The target is a bacterial MmcQ/YjbR family DNA-binding protein.

Target sequence: MEHPPPAELTDPDLIALRDFALGLPDAVETLPWGERAWGVRKKNFAFFHTGEHGVSLTCKLPESRYAVEHLPYVKPAGYNLGKSGWMTATIPPGEKVPVDELLDWLDESYRAVAPKTLVKALDARET

Starting minibinder: LLEQIAGLKRQRDQVIADPQAEMARIRAQAGKKSSRRQREEEEDALEAQQLSMMVGAGVIDRLIAQL

Predicted structure:
């Protein structure tokens, strides 16, 4: 089954999320099933969808999972992924994207997934 | 219309079933060579299969919703 390419991003908030994720060390985008996945060293740290039903972002949040599950737009990911800390934010069309929160998600998920040497490289950027 | 939905539901069953079978194979091999690195690799492989189910099922669910 051929998968259409994902829609072009035009919303500045969504572009900011993608640019931040792909600016992390060695981060790459792949398109499993035609859907955006952001990964490092053959492991994905984020899954991103946009369409008529809004925007969703799924990330691994081992530290924040219990705090973020109280947010109205957040649910644990299915298929037992929630037990591993994967959480999904779903923002309906027309609602404000919580960019600052989702940038924090990308950072935490990357740090949970990436090799320690790359996490240390990211830490060095901040100092 | 009904046959299109039934076909998509069968595809959804397959995008779940194939990773489930692979997870069963990974678990069957676990513990025969149980170094820390091997267990981490097995856990990573199990998680990759769960993520594959999530993405594939999500795509098919959205296609069904459009019908």
């Amino acid at each position: 089954m051929e998968h259409p390419p994902p829609a072009e991003l035009t919303d500045p908030d969504l572009i900011a999320l993608r640019d931040f994720a792909l600016g992390l060390p060695d981060a790459v985008e792949t398109l499993p099933w035609g859907e955006r996945a952001w990964g490092v060293r053959k492991k994905n740290f984020a899954f991103f969808h946009t369409g008529e039903h809004g925007v969703s972002l799924t990330c691994k949040l081992p530290e924040s999972r219990y705090a973020v599950e109280h947010l109205p737009y957040v649910k644990p990911a299915g298929y037992n992924l929630g037990k591993s800390g994967w959480m999904t934010a779903t923002i309906p069309p027309g609602e404000k994207v919580p960019v600052d929160e989702l940038l924090d998600w990308l950072d935490e998920s990357y740090r949970a997934v990436a090799p320690k040497t790359l996490v240390k490289a990211l830490d060095a950027r901040e100092t | 219309l009904l046959e299109q939905i039934a076909g998509l539901k069968r595809q959804r069953d397959q995008v779940i079933a194939d990773p489930q079978a692979e997870m069963a194979r990974i678990r069957a091999q676990a513990g025969k060579k149980s170094s820390r690195r091997q267990r981490e690799e097995e856990e990573d492989a199990l998680e990759a299969q769960q993520l594959s189910m999530m993405v594939g099922a999500g795509v098919i669910d959205r296609l069904i919703a459009q019908l």

All structures and effects on binding described here are computed estimates, untested by experiment.

The first step puts asparagine in place of the binder's Leu51, which rests against target Phe47, Leu81 and Trp86. The predicted outcome for binding is a large decline. The variant has no reliable placement on the target, probably because a polar amide suits this hydrophobic patch poorly. The starting design remains the incumbent, the best so far and the basis for the next step.

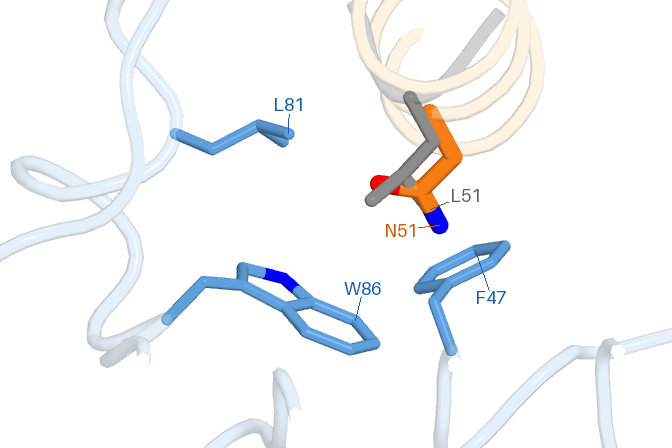
Asparagine (orange) in place of binder Leu51 (gray), with target Phe47, Leu81 and Trp86 (blue). Only one of the repeated predictions is pictured each time, with dashes for its possible hydrogen bonds; the text goes by what most predictions agree on, which may be fewer bonds.

Step 2 tries isoleucine in place of the same Leu51, with tyrosine in place of Ala57, which touches target Tyr79. The pair is predicted to hurt binding badly. Again no dependable complex emerges. Isoleucine's branching may fit poorly, or tyrosine may be too bulky, but neither is tested alone.

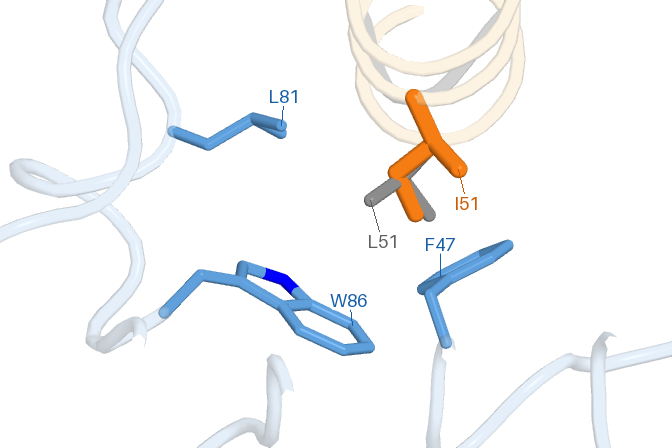
Isoleucine in place of Leu51, with target Phe47, Leu81 and Trp86.

Step 3 puts tyrosine in place of both Arg12, which hydrogen-bonds to target Tyr79, and Val15, which lies against target Trp33. Modeled binding trails the incumbent's by a wide margin. Tyr12 keeps the hydrogen bond and adds packing with Tyr79, but Tyr15 finds no lasting partner. Losing the Trp33 contact may contribute.

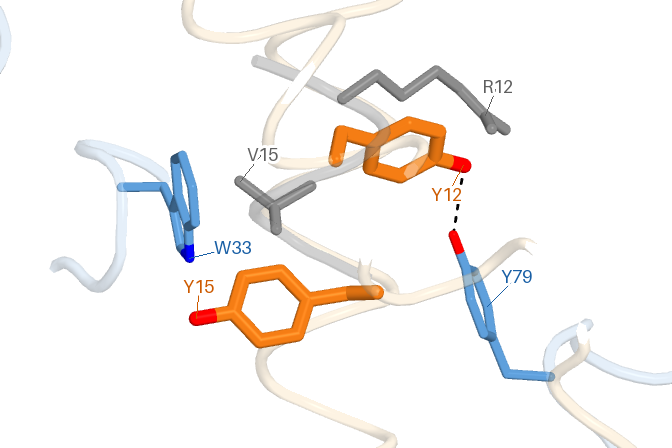
Tyrosines in place of Arg12 and Val15, with target Trp33 and Tyr79.

Step 4 puts tyrosine in place of Pro19, which has no consistent contact with the target. The variant shows improved predicted binding and becomes the incumbent. Tyr19 packs against target Trp33 and hydrogen-bonds to it, which seems to outweigh the loss of binder Arg12's bond to target Tyr79.

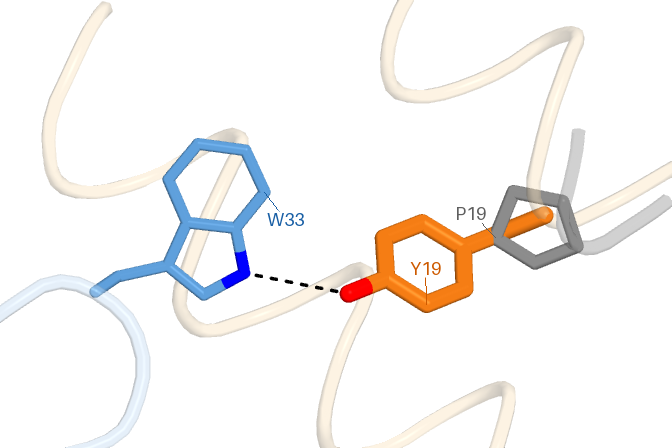
Tyrosine in place of Pro19, with target Trp33.

Step 5 puts methionine in place of Leu8, which also lacks a regular target partner. The mutation appears inconsequential for predicted binding and is dropped. Methionine stays out of contact too, so this exchange of hydrophobic side chains likely leaves the interface undisturbed.

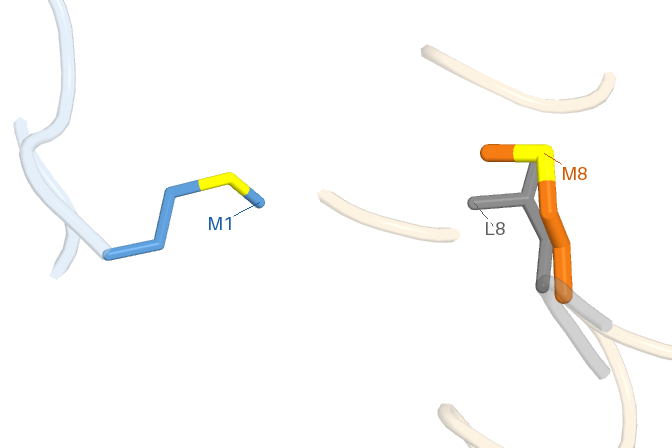
Methionine in place of Leu8, with target Met1.

Step 6 puts glutamate in place of Gln50, which hydrogen-bonds to the target's Tyr79 backbone and touches its Leu81. The computed outcome is essentially no change, and the incumbent stays. Glu50 bonds to the backbone of target Asn80 instead and lies along Tyr79, Asn80 and Leu81, while binder Ala57 loses touch with Tyr79. The gains and losses may cancel.

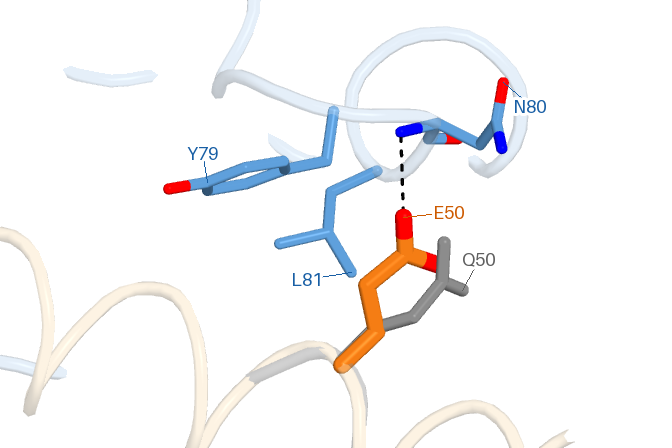
Glutamate in place of Gln50, with target Tyr79, Asn80 and Leu81.

Step 7 tries arginine in place of that same Gln50, with glutamate in place of Ile64, which has no stable target contact. The pair helps predicted binding, and both mutations join Tyr19 in the incumbent. Arg50 keeps glutamine's contacts and adds packing against target Tyr79, plausibly through its longer side chain, while Glu64 stays unengaged. The binder's first helix also changes partners: Leu8 meets target Met1 and Trp33, and Gln11 bonds to target His3, while binder Val15 and Ile16 lose their packing and Tyr19 its hydrogen bond. The gain cannot be assigned to either mutation alone.

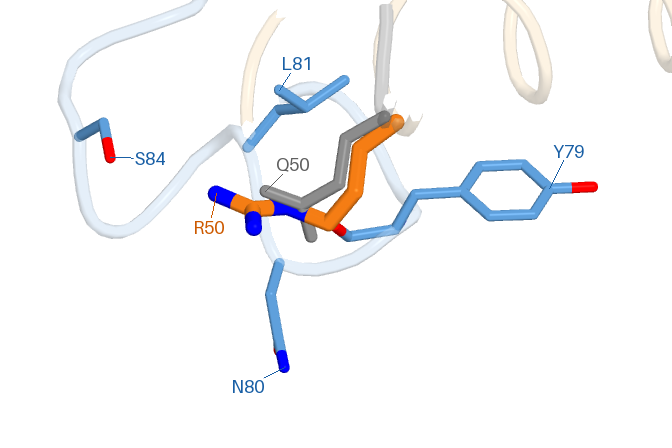
Arginine in place of Gln50, with target Tyr79, Asn80, Leu81 and Ser84.

Step 8 puts glutamate in place of Gln11, which bonds to target His3 and leans on target Trp33, and proline in place of Gly56, which grazes that tryptophan. Predicted binding falls far behind the incumbent's. Glu11 hydrogen-bonds to the target's His3, Trp33 and Met1 backbone, and binder Pro56 and Val15 pack against Trp33. However, binder Leu8 leaves Met1, and binder Arg50 and Ser52 lose their hydrogen bonds to target Tyr79 and Trp33, respectively. Proline may distort the second helix, though glutamate could share the blame.

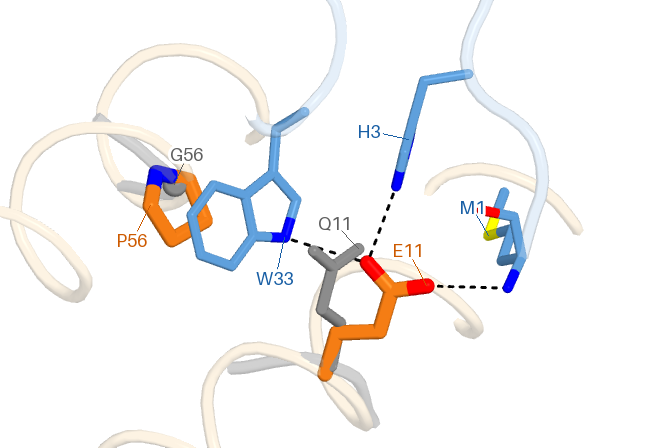
Glutamate in place of Gln11 and proline in place of Gly56, with target Met1, His3 and Trp33.

Step 9 puts tyrosine in place of Arg62, which forms a salt bridge with target Glu35, hydrogen-bonds to target His49 and packs against the target's His49 and His53. The variant shows sharply reduced binding in the prediction. Its position on the target is uncertain, but a neutral ring cannot reproduce the salt bridge, a likely cause of the drop.

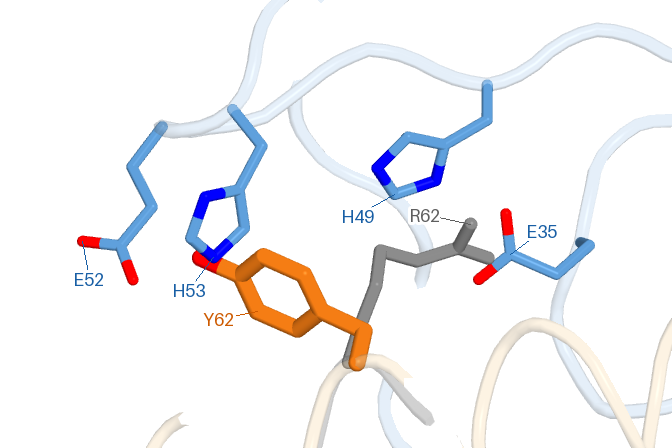
Tyrosine in place of Arg62, overlaid on the incumbent's pose, with target Glu35, His49, Glu52 and His53.

Step 10 puts alanine in place of Arg50, which engages target Tyr79 and Leu81, and isoleucine in place of Val59, which touches target Glu35. The pair appears detrimental to modeled binding. Ile59 keeps its contact and also reaches target Trp33, but Ala50 retains only Leu81. Giving up the hydrogen bond and packing at Tyr79 is the likelier cost.

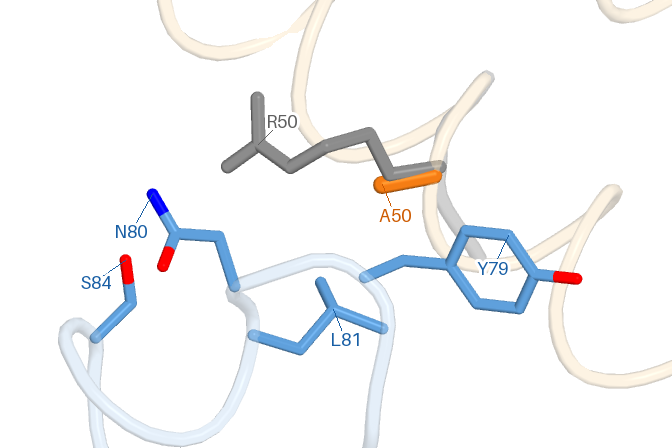
Alanine in place of Arg50, with target Tyr79, Asn80, Leu81 and Ser84.

Step 11 puts aspartate in place of Arg12, now only brushing target Trp33, and tryptophan in place of Met54, which sits among target Phe47, Thr58, Tyr79 and Leu81. The expected outcome is a steep decline in binding. Asp12 still brushes Trp33, and Trp54 keeps methionine's partners while adding target Ala77 and Gly78. The contacts do not explain the result. The rigid ring may crowd the site, or aspartate may weaken the first helix.

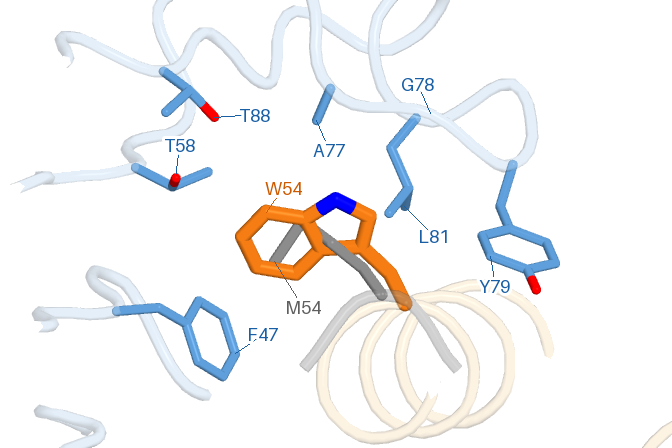
Tryptophan in place of Met54, with target residues including Phe47, Thr58, Tyr79 and Leu81.

Step 12 puts glutamine in place of Glu47, which forms a salt bridge with target Lys60 and both bonds to and packs against target Trp86. This neither helps nor hurts predicted binding, so glutamate stays. Gln47 hydrogen-bonds to both partners and preserves the packing, although binder Arg50 loses its bond to target Tyr79. Shape and hydrogen bonding seem to matter more here than charge.

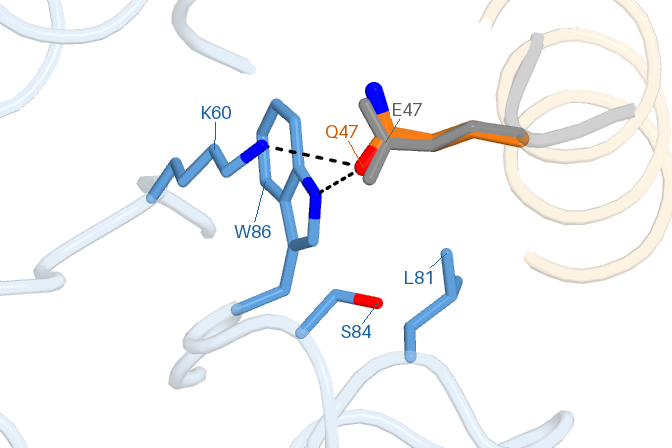
Glutamine in place of Glu47, with target Lys60, Leu81, Ser84 and Trp86.

Step 13 puts phenylalanine in place of both Leu51, on the target's Phe47, Leu81 and Trp86 patch, and Met53, against target Tyr79. Computed binding trails the incumbent's. Both rings keep the old partners, but binder Glu47 loses its salt bridge and its packing with Trp86, and binder Arg50 no longer lies against Tyr79. The added bulk may displace these neighbors.

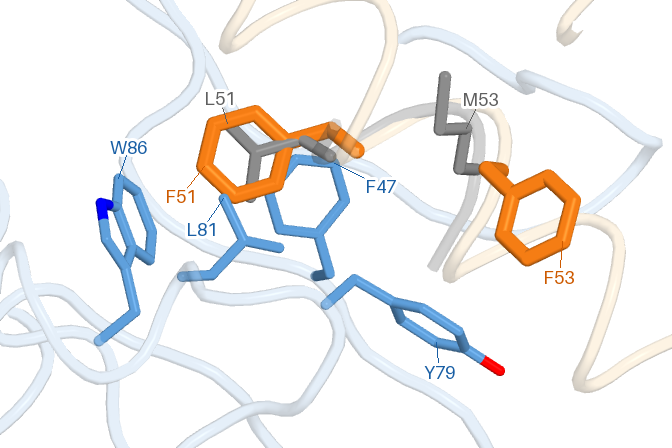
Phenylalanines in place of Leu51 and Met53, with target Phe47, Tyr79, Leu81 and Trp86.

Step 14 puts phenylalanine in place of Glu47, the partner of target Lys60 and Trp86, and glutamine in place of Met54, in the largely hydrophobic site around target Phe47 and Leu81. The variant shows greatly reduced predicted binding. No trustworthy bound structure results. Either mutation could be responsible, since one removes hydrogen-bonding ability and the other brings an amide to a greasy surface.

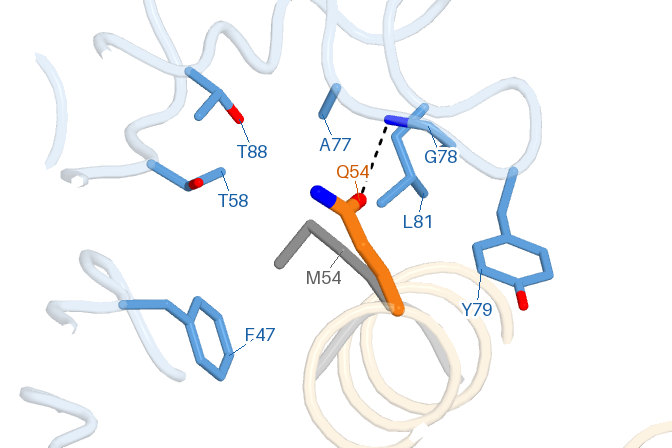
Glutamine in place of Met54, with target residues including Phe47, Thr58, Tyr79 and Leu81.

Step 15 puts tryptophan in place of Glu47 and glutamine in place of Arg62, the residues that pair with target Lys60 and Glu35, respectively. The combination appears highly detrimental to predicted binding. The binder cannot be placed with any certainty. Since a neutral residue is tolerated at position 47, the likelier causes are tryptophan's bulk, lost hydrogen bonding to Lys60, or the missing charge at 62.

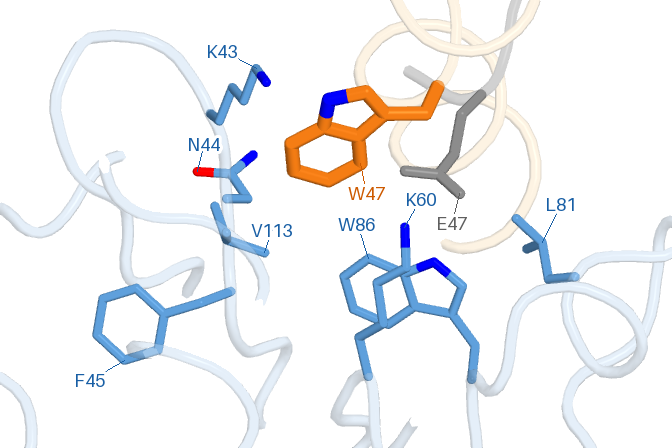
Tryptophan in place of Glu47, overlaid on the incumbent's pose, with target residues including Lys43, Lys60 and Trp86.

Step 16 puts glutamate in place of Gln4, which skims target Met1 and Pro4, and phenylalanine in place of Gln49, which has no persistent target contact. The predicted outcome is an improvement, and both mutations are kept. Glu4 only skims Met1 and Phe49 stays clear of the target, so the contacts leave this gain unexplained.

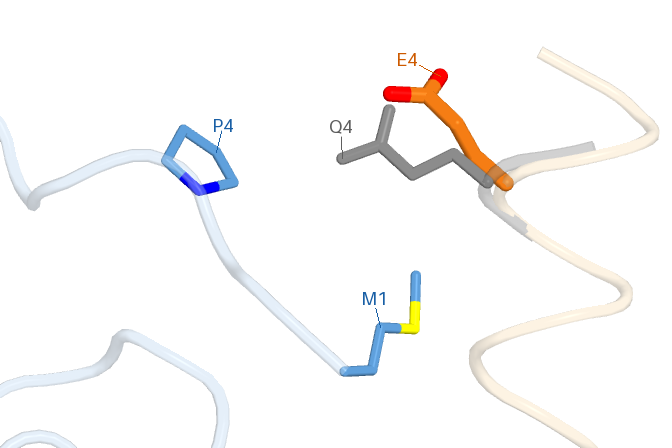
Glutamate in place of Gln4, with target Met1 and Pro4.

The best design overall carries Glu4, Tyr19, Phe49, Arg50 and Glu64. It is predicted to bind far better than the starting design, with a confidently modeled interface.

Final sequence: LLEEIAGLKRQRDQVIADYQAEMARIRAQAGKKSSRRQREEEEDALEAFRLSMMVGAGVIDRLEAQL

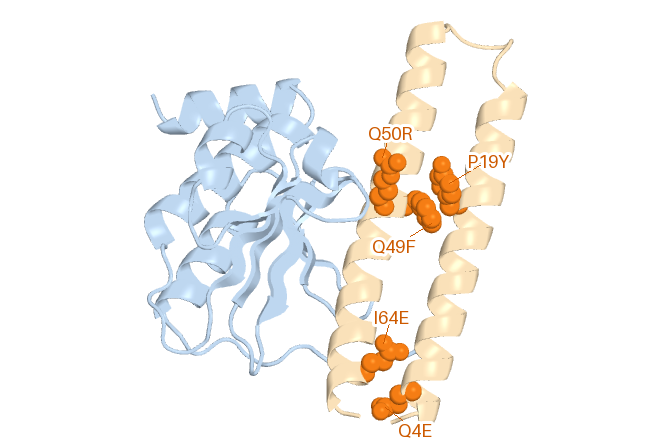
The final complex, with the target in pale blue, the binder in pale orange and side chains that differ from the start as orange spheres.

The predictions favor a binder whose second helix lays moderately sized hydrophobic side chains on the target. Binder Leu51 and Met54 cover the patch formed by target Phe47, Thr58, Leu81 and Trp86. Binder Met53 and Ala57 meet target Tyr79, while binder Val55 and Val59 cover the area around target Trp33 and Glu35. Around this core, the predictions favor matched polar groups: Asp44 for target Lys43, glutamate or glutamine at 47 for target Lys60 and Trp86, Ser52 for target Trp33, and Arg62 for target Glu35 and His49. Position 50 seems to want a long side chain that can hydrogen-bond to the backbone of the target's Tyr79 loop. On the first helix, Leu8 and Gln11 hold the target's N-terminus and Trp33.

The predictions disfavor asparagine at 51 and tyrosine at 62. Paired mutations also argue, less directly, against reshaping Leu51 or Met54, placing aromatic rings at 47, shortening Arg50 or putting proline in the second helix. More contact does not reliably mean better predicted binding, and every predicted gain comes from changes at the rim of the interface or beyond it, with the core side chains left in place.